# A helical minibinder against prefoldin subunit 2

The starting design is a 75-residue minibinder whose two helices, joined by a loop, lie against a largely helical surface of prefoldin subunit 2 from Pristionchus. All structures and outcomes here are computed, and none comes from a binding measurement.

Target sequence: MTDTKAADDQKAIVEHFQKLRDEQASVVSEISRVEEEIREFDRVLKLLNELDGDRTCHHLVSDSLVEMKVKEIVPFLTNNHNMLSQLKDSLNENLVVKGKELNAHKEKHNIRFITEKEAMAMRQQQLDVQGKK

Starting binder sequence: QSRRRRASASREERRRRFREIAEALWIIGESFARVLRGSGFHSPDDLEILQALLKRFRQALRALREFIEEELEAQ

Folding the sequences together gives this model.
């Protein structure tokens, strides 16, 4: 077995690990986006309740479209909120699976890769030794 | 008479706009359900589909918020 073949095998191992890390980061990003949409959704629901609660039909009584709009759209909003919450839960489950895959790959190939937290801690420690504080 | 025609046209436009928002939210809800049924998020393509749906959802939600704010101002 030549040095070139061994180097190619090691490159493939590292590339696969990086792919798994990239996939994990993508899942984390999507969880954050779903959480943002849930928060905006809750704000819109609050506004809708203000319209319904502060203004029964008496200020908009000549236009029953407001009542119909509120009654028709609430089921859609409730369904979308439930779907977003379930999507977040599914993404969290996938994140656990990706973490297990990453650890299994690391242990199989005896790789010491560091987490972002570990890298930040090591950079901070390195700065302390250099006297940059 | 002219005022009555304008008020009727404005009411019909608000009704049409509400239907469009409601239809968009309904379609997005069905799309979320499909992603949930089919997705374990095993590939980047699954995440890209979700990302596109979230963008459409944000657009529909913004339209709804603007509609509600206009209705509140008209009170």
């Amino acid at each position: 077995m030549t040095d070139t073949k061994a180097a190619d095998d090691q490159k493939a191992i590292v590339e696969h690990f990086q792919k798994l890390r990239d996939e994990q980061a993508s899942v984390v990003s999507e969880i954050s986006r779903v959480e943002e949409e849930i928060r905006e959704f809750d704000r819109v629901l609050k506004l809708l309740n203000e319209l319904d609660g502060d203004r029964t039909c008496h200020h908009l009584v000549s236009d029953s479209l407001v009542e119909m709009k509120v009654k028709e759209i609430v089921p859609f909003l409730t369904n979308n909120h439930n779907m977003l919450s379930q999507l977040k839960d599914s993404l969290n489950e996938n994140l656990v699976v990706k973490g297990k895959e990453l650890n299994a790959h690391k242990e199989k190939h005896n790789i010491r890769f560091i987490t972002e937290k570990e890298a930040m801690a090591m950079r901070q420690q390195q700065l302390d030794v250099q006297g940059k504080k | 008479q002219s005022r009555r025609r304008r008020a009727s046209a404005s009411r019909e436009e608000r009704r049409r706009r509400f239907r469009e928002i409601a239809e968009a939210l309904w379609i997005i809800g069905e799309s979320f359900a499909r992603v949930l049924r089919g997705s374990g998020f095993h590939s980047p393509d699954d995440l890209e589909i979700l990302q596109a749906l979230l963008k459409r959802f944000r657009q529909a939600l913004r339209a709804l918020r603007e509609f509600i704010e206009e209705e509140l101002e008209a009170q």

The binder's first helix runs past target K69, F76, N80 and L87, and its loop reaches target N94. Its second helix follows the target from S26 to L51, mixing hydrophobic packing with salt bridges to target E36, E37 and E40. Each round mutates the best design so far and is judged against it.

## Where the two helices meet the target

Round 1 makes F32M + L47R. Binder F32, in the first helix, rests on target M83, L84 and L87, while binder L47, early in the second, touches target S26 and E30. With these mutations, the complex is predicted to form far less readily. No reliable binding pose emerges, so there are no new contacts to read. One mutation removes an aromatic ring and the other adds a charge, and this round cannot separate their effects.

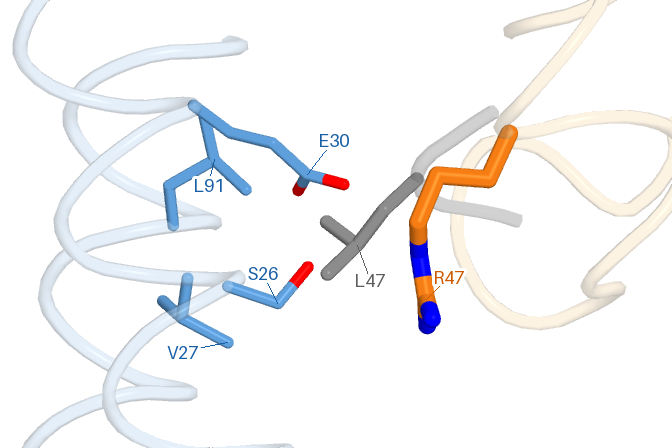
L47R beside target S26, V27, E30 and L91, with the old side chain in gray, the new one in orange and the target's residues in blue. The close-ups each come from a single predicted structure, whose polar contacts are dashed; only those that persist from model to model count as bonds in the text.

Round 2 makes R65H. Binder R65, in the second helix, forms a salt bridge with target E40 and lies against target V44 and L47. The change seems to hurt predicted binding. Histidine hydrogen-bonds to E40 and still touches V44, but the salt bridge and the contact with target L47 are gone. Being shorter and mostly neutral, it probably cannot match arginine's combination of charge and reach. The starting design stays.

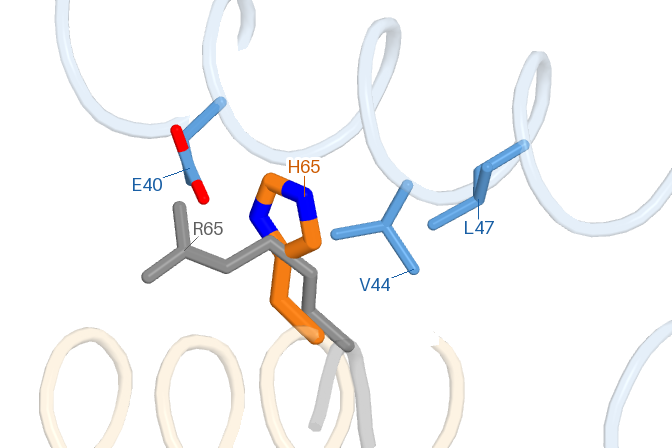
R65H with target E40, V44 and L47.

Round 3 makes F57Y. Binder F57, midway along the second helix, sits among target E37, F41, N80 and L84. The tyrosine version is predicted to bind much more loosely. It hydrogen-bonds to target N80 and keeps target F41, but leaves E37 and L84. Binder L25 and G40 also lose their backbone hydrogen bonds to the target. The added hydroxyl may be hard to accommodate without shifting the ring, and the mutation is dropped.

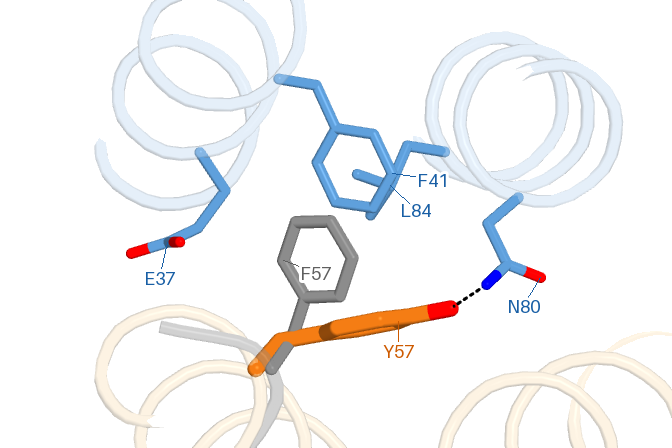
F57Y among target E37, F41, N80 and L84.

Round 4 makes G29S. Binder G29, in the first helix, only grazes target N79, N80 and M83. With serine here, the complex is expected to form less readily. The new side chain touches target F76 and hydrogen-bonds to N80, yet the backbone bonds from binder L25 to target N80 and from binder G40 to target N94 disappear. Glycine may allow a close approach that even a small side chain disturbs, so it is retained.

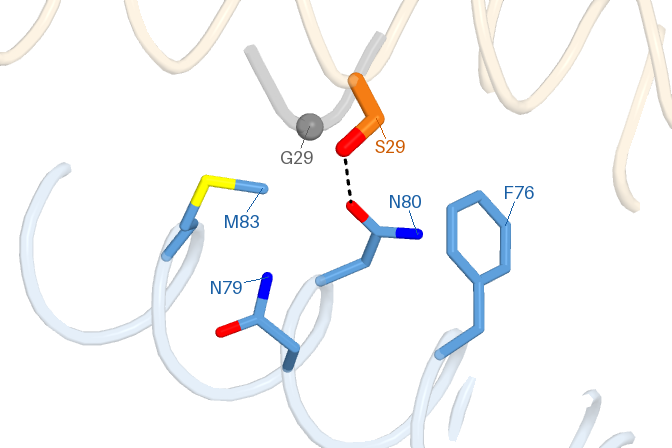
G29S near target F76, N79, N80 and M83.

Round 5 makes L36V + L54F. Binder L36, late in the first helix, contacts target M83, Q86 and L87, and binder L54, in the second, rests on target V34. In the prediction, the pair seems to hurt badly. The binder finds no convincing placement. Valine could leave a gap and phenylalanine could crowd its neighbors, but neither can be blamed individually. Both leucines stay.

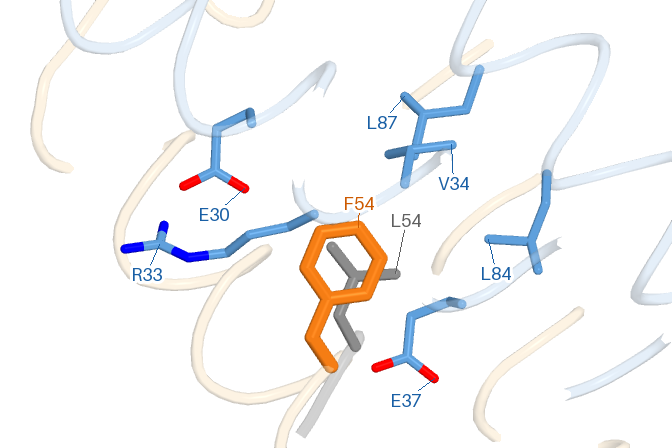
L54F with target E30, R33, V34, E37, L84 and L87.

## The ends of the second helix

Round 6 makes L47M, replacing the binder leucine that touches target S26 and E30. The resulting sequence is predicted to bind more loosely. Methionine keeps E30 but loses S26, while binder L50 and Q51 pick up contacts with E30 and binder R15 gains a salt bridge to target D63. Those gains do not rescue it. A flexible, unbranched chain perhaps fills this spot less well than leucine, which remains.

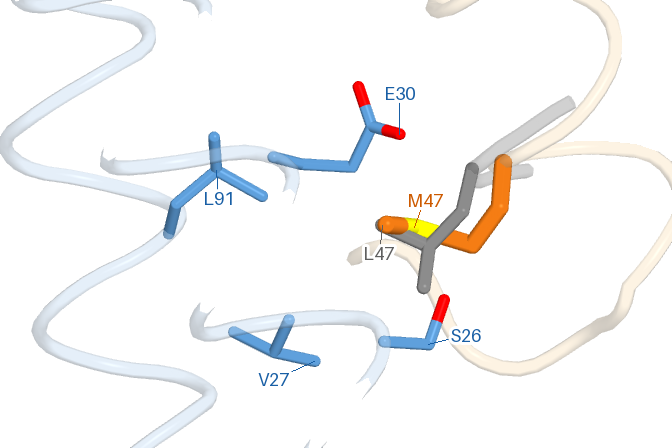
L47M beside target S26, V27, E30 and L91.

Round 7 makes I68L. Binder I68, toward the far end of the same helix, nestles against target L47, L48 and L51. After this swap, the modelled complex forms less readily. Leucine touches the same residues, so the local contacts do not explain the result. Elsewhere, the backbone bonds to target N80 and N94 are lost, suggesting that different branching nudges the whole binder. Isoleucine is kept.

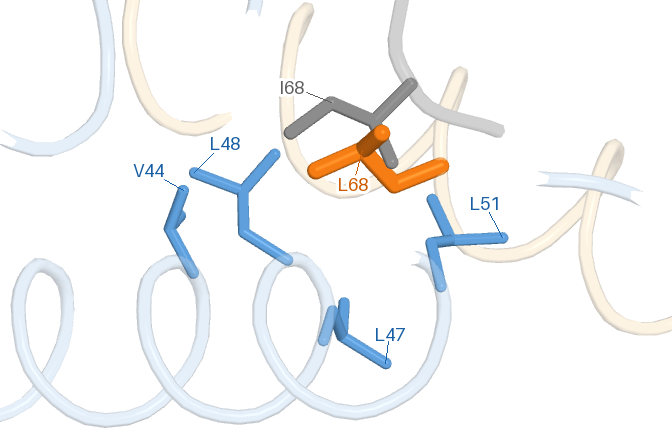
I68L against target V44, L47, L48 and L51.

## Nonpolar side chains on both helices

Round 8 makes F32M alone, at the binder ring lying on target M83, L84 and L87. The change seems to hurt predicted binding severely. Again no dependable pose appears. This mutation is therefore enough to produce a setback like that of round 1, which leaves the effect of L47R unknown. The hydrophobic patch probably needs the broad, rigid face of phenylalanine, and the starting design stands.

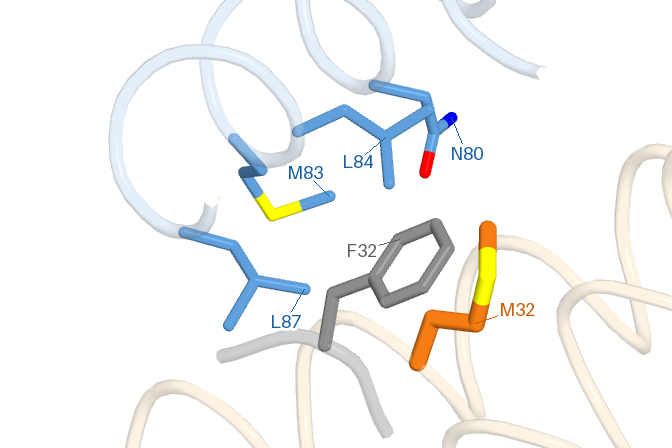
F32M with target N80, M83, L84 and L87.

Round 9 makes L54E, where the binder's leucine covers target V34. The glutamate version is predicted to bind far more loosely. The model cannot place it with confidence. A likely reason is that a negative charge now faces a hydrophobic valine, with target E30 and E37 nearby. Neither replacement tried here has appeared in a design that holds its pose, and leucine stays.

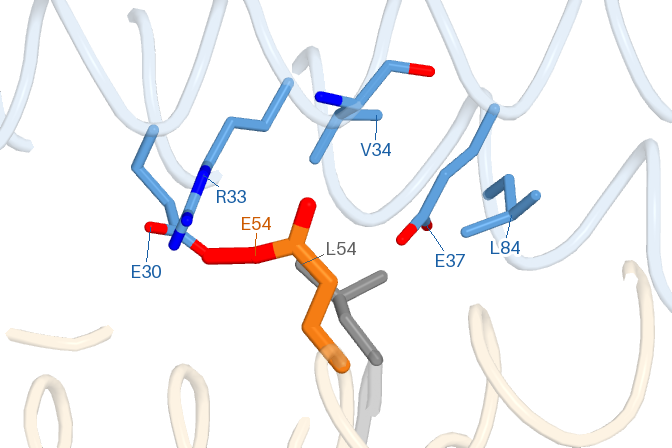
L54E near target E30, R33, V34, E37 and L84.

Round 10 makes F67E. Binder F67, late in the second helix, lies against target K69. With glutamate in its place, the complex is expected to form much less readily. No trustworthy pose results, although pairing an acid with lysine looks attractive on paper. The ring may cover the lysine's hydrocarbon stem or support the binder's own fold, but its modest contact does not explain so large a loss. The mutation is discarded.

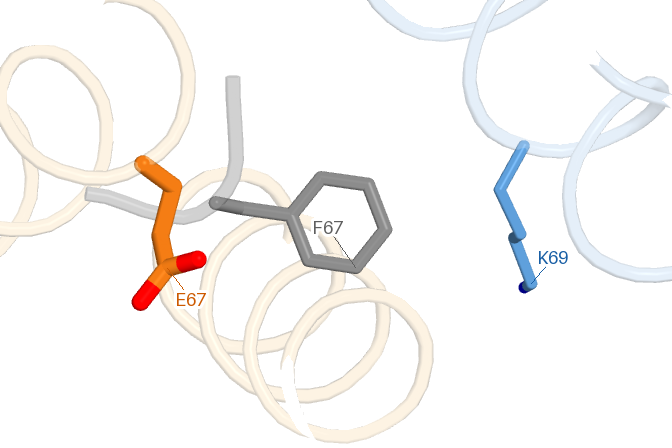
F67E beside target K69.

Round 11 makes L47V, returning to the binder leucine next to target S26 and E30. The change seems to hurt greatly in the model. The binding pose becomes uncertain. Valine is shorter than leucine and less comfortable in a helix. Taken with the methionine result, this suggests that the site depends on leucine's particular reach and shape, so it is left unchanged.

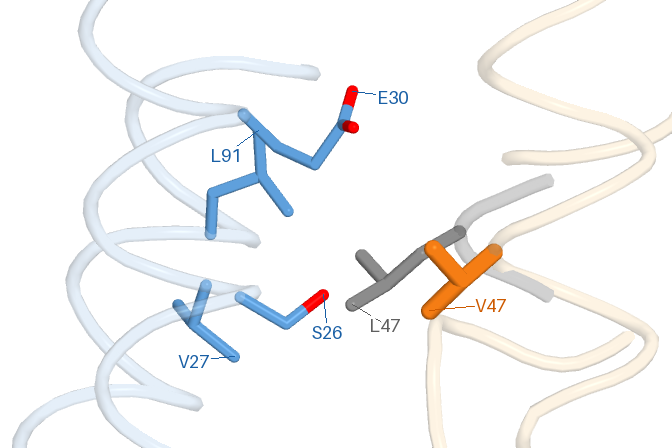
L47V beside target S26, V27, E30 and L91.

## Along the first helix

Round 12 makes F18L. Binder F18 contacts target K69, E72 and I73. The sequence containing leucine is predicted to bind more tightly. It keeps K69 and I73 and gives up E72, while binder A22 now reaches target I73, binder F41 reaches target L87 and binder L72 reaches target E50. A smaller side chain may let the binder settle more closely. This becomes the best design so far.

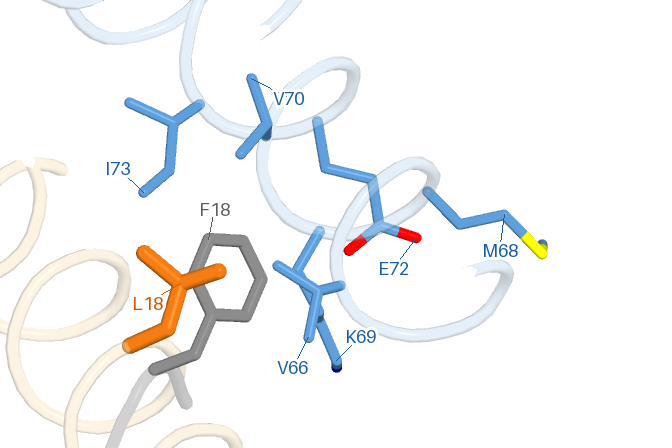
F18L among target V66, M68, K69, V70, E72 and I73.

Round 13 makes R15G + W26F. Binder R15 leans on target L65, and binder W26 on target F76. With both mutations, the complex is predicted to form more readily. Glycine has no lasting target contact, phenylalanine maintains the packing on F76, and binder E69 loses its contact with target L47. The contacts offer no clear explanation, and neither mutation is tested alone. Both are carried forward with F18L.

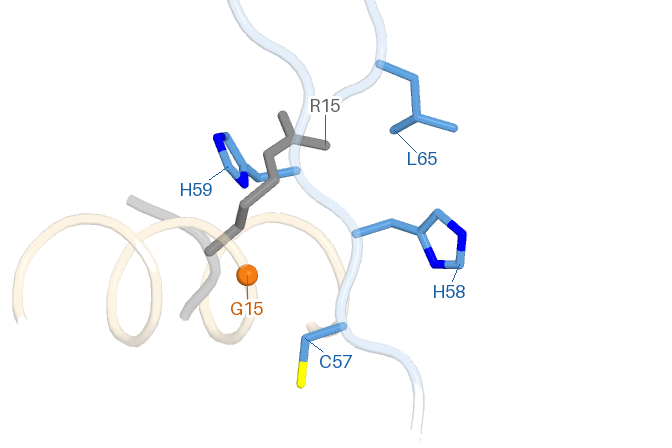
R15G near target C57, H58, H59 and L65.

Round 14 makes L25F. In the best design so far, binder L25 touches target I73 and L77, and its backbone hydrogen-bonds to target N80. The change seems to help predicted binding. Phenylalanine keeps L77 and the hydrogen bond, and trades I73 for packing against N80. A few contacts elsewhere go, including a backbone bond from binder G29 to N80. The larger ring plausibly fills the space beside L77 and N80 better, and it joins the design.

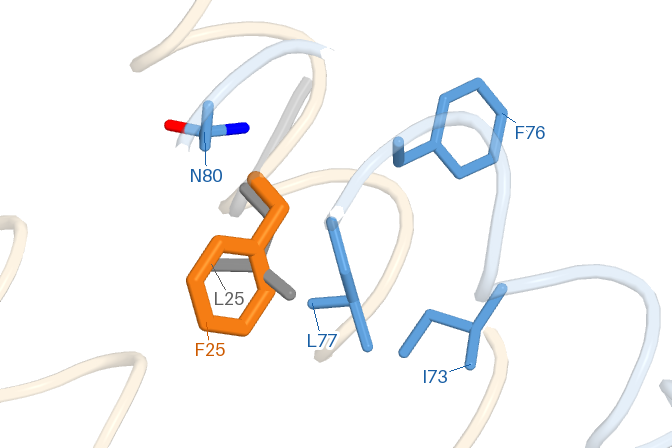
L25F with target I73, F76, L77 and N80.

Round 15 makes R16E. Binder R16, in the first helix, has no persistent contact with the target. The mutant is predicted to bind about as tightly as the best design so far. Glutamate makes no steady contact either, so the charge reversal probably lies too far from the interface to matter. It is not adopted.

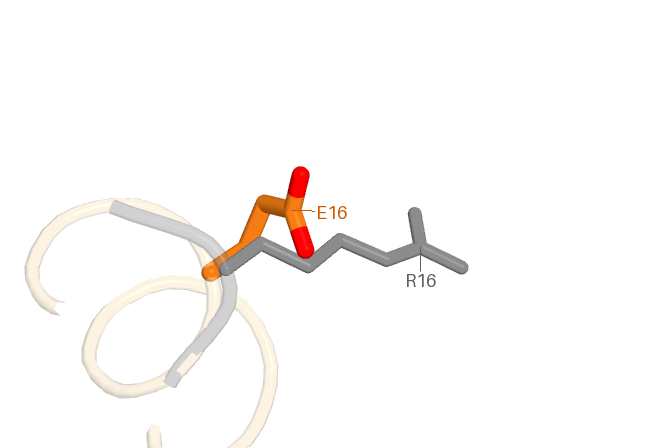
R16E, with no target residue close enough to be drawn.

## The loop and the middle of the interface

Round 16 makes F41V. Binder F41, in the connecting loop, lies on target L87, S90 and L91. With valine here, the complex is expected to form about as readily. Valine still packs on L91, and its backbone hydrogen-bonds to target S90 and N94. Binder H42 gains a backbone bond to N94 as binder G40 loses one. The loop appears able to exchange packing for hydrogen bonds at little cost. With no clear gain, phenylalanine stays.

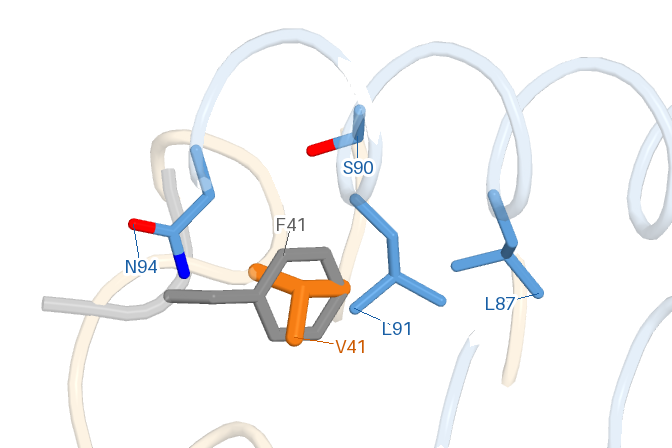
F41V with target L87, S90, L91 and N94.

Round 17 makes F57Y in the updated design, where binder F57 still contacts target E37, F41, N80 and L84. The change seems to hurt predicted binding, though less than in round 3. This time tyrosine keeps E37, N80 and L84, loses target F41 and makes no hydrogen bond to N80. In both settings it gives up part of phenylalanine's packing, which suggests that the pocket accommodates the hydroxyl poorly. It is not kept.

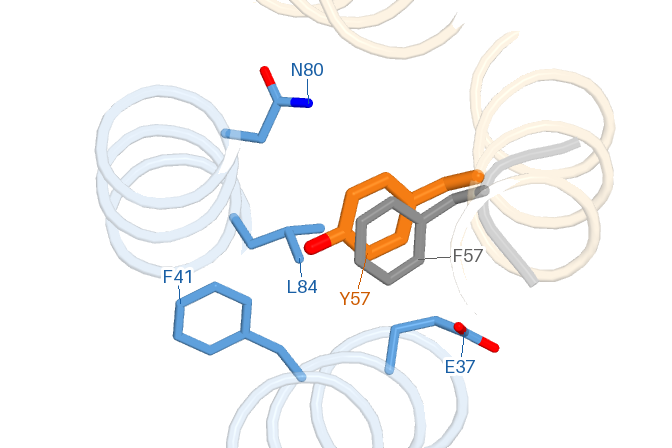
F57Y in the updated design, among target E37, F41, N80 and L84.

## The whole interface

The best design overall carries R15G + F18L + L25F + W26F, all in the first helix. It is predicted to bind far better than the starting design, with a confidently modelled interface.

Final binder sequence: QSRRRRASASREERGRRLREIAEAFFIIGESFARVLRGSGFHSPDDLEILQALLKRFRQALRALREFIEEELEAQ

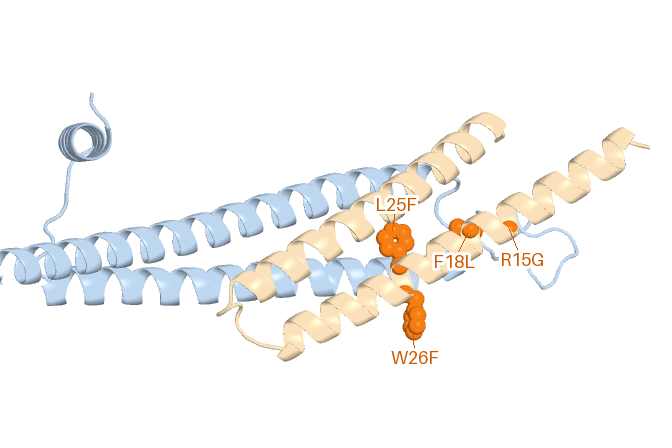
The final complex, with the target in pale blue, the binder in pale orange and the side chains that differ from the start as orange spheres.

The predictions favor a hydrophobic binding face with closely fitted side chains. On the binder's first helix, that means leucine at 18 by target K69, phenylalanine at 25 by target L77 and N80, glycine at 29, and phenylalanine at 32 on target M83, L84 and L87. Binder G15 and F26 are supported only as a pair. Binder L36 also covers the patch around target L87, though it is never changed alone.

On the second helix, the predictions favor leucine at 47 by target S26 and E30, leucine at 54 on target V34, phenylalanine at 57 by target F41 and L84, phenylalanine at 67, and isoleucine at 68 against the target's leucine cluster. Arginine at 65 supplies both packing and a charge for target E40. Binder positions 16 and 41 tolerate the replacements tried.

The changes to avoid, by these predictions, are glutamate at binder 54 or 67, tyrosine at 57, serine at 29 and histidine at 65. Even conservative hydrophobic swaps are disfavored at 32, 47 and 68, where shape appears to matter as well as hydrophobicity.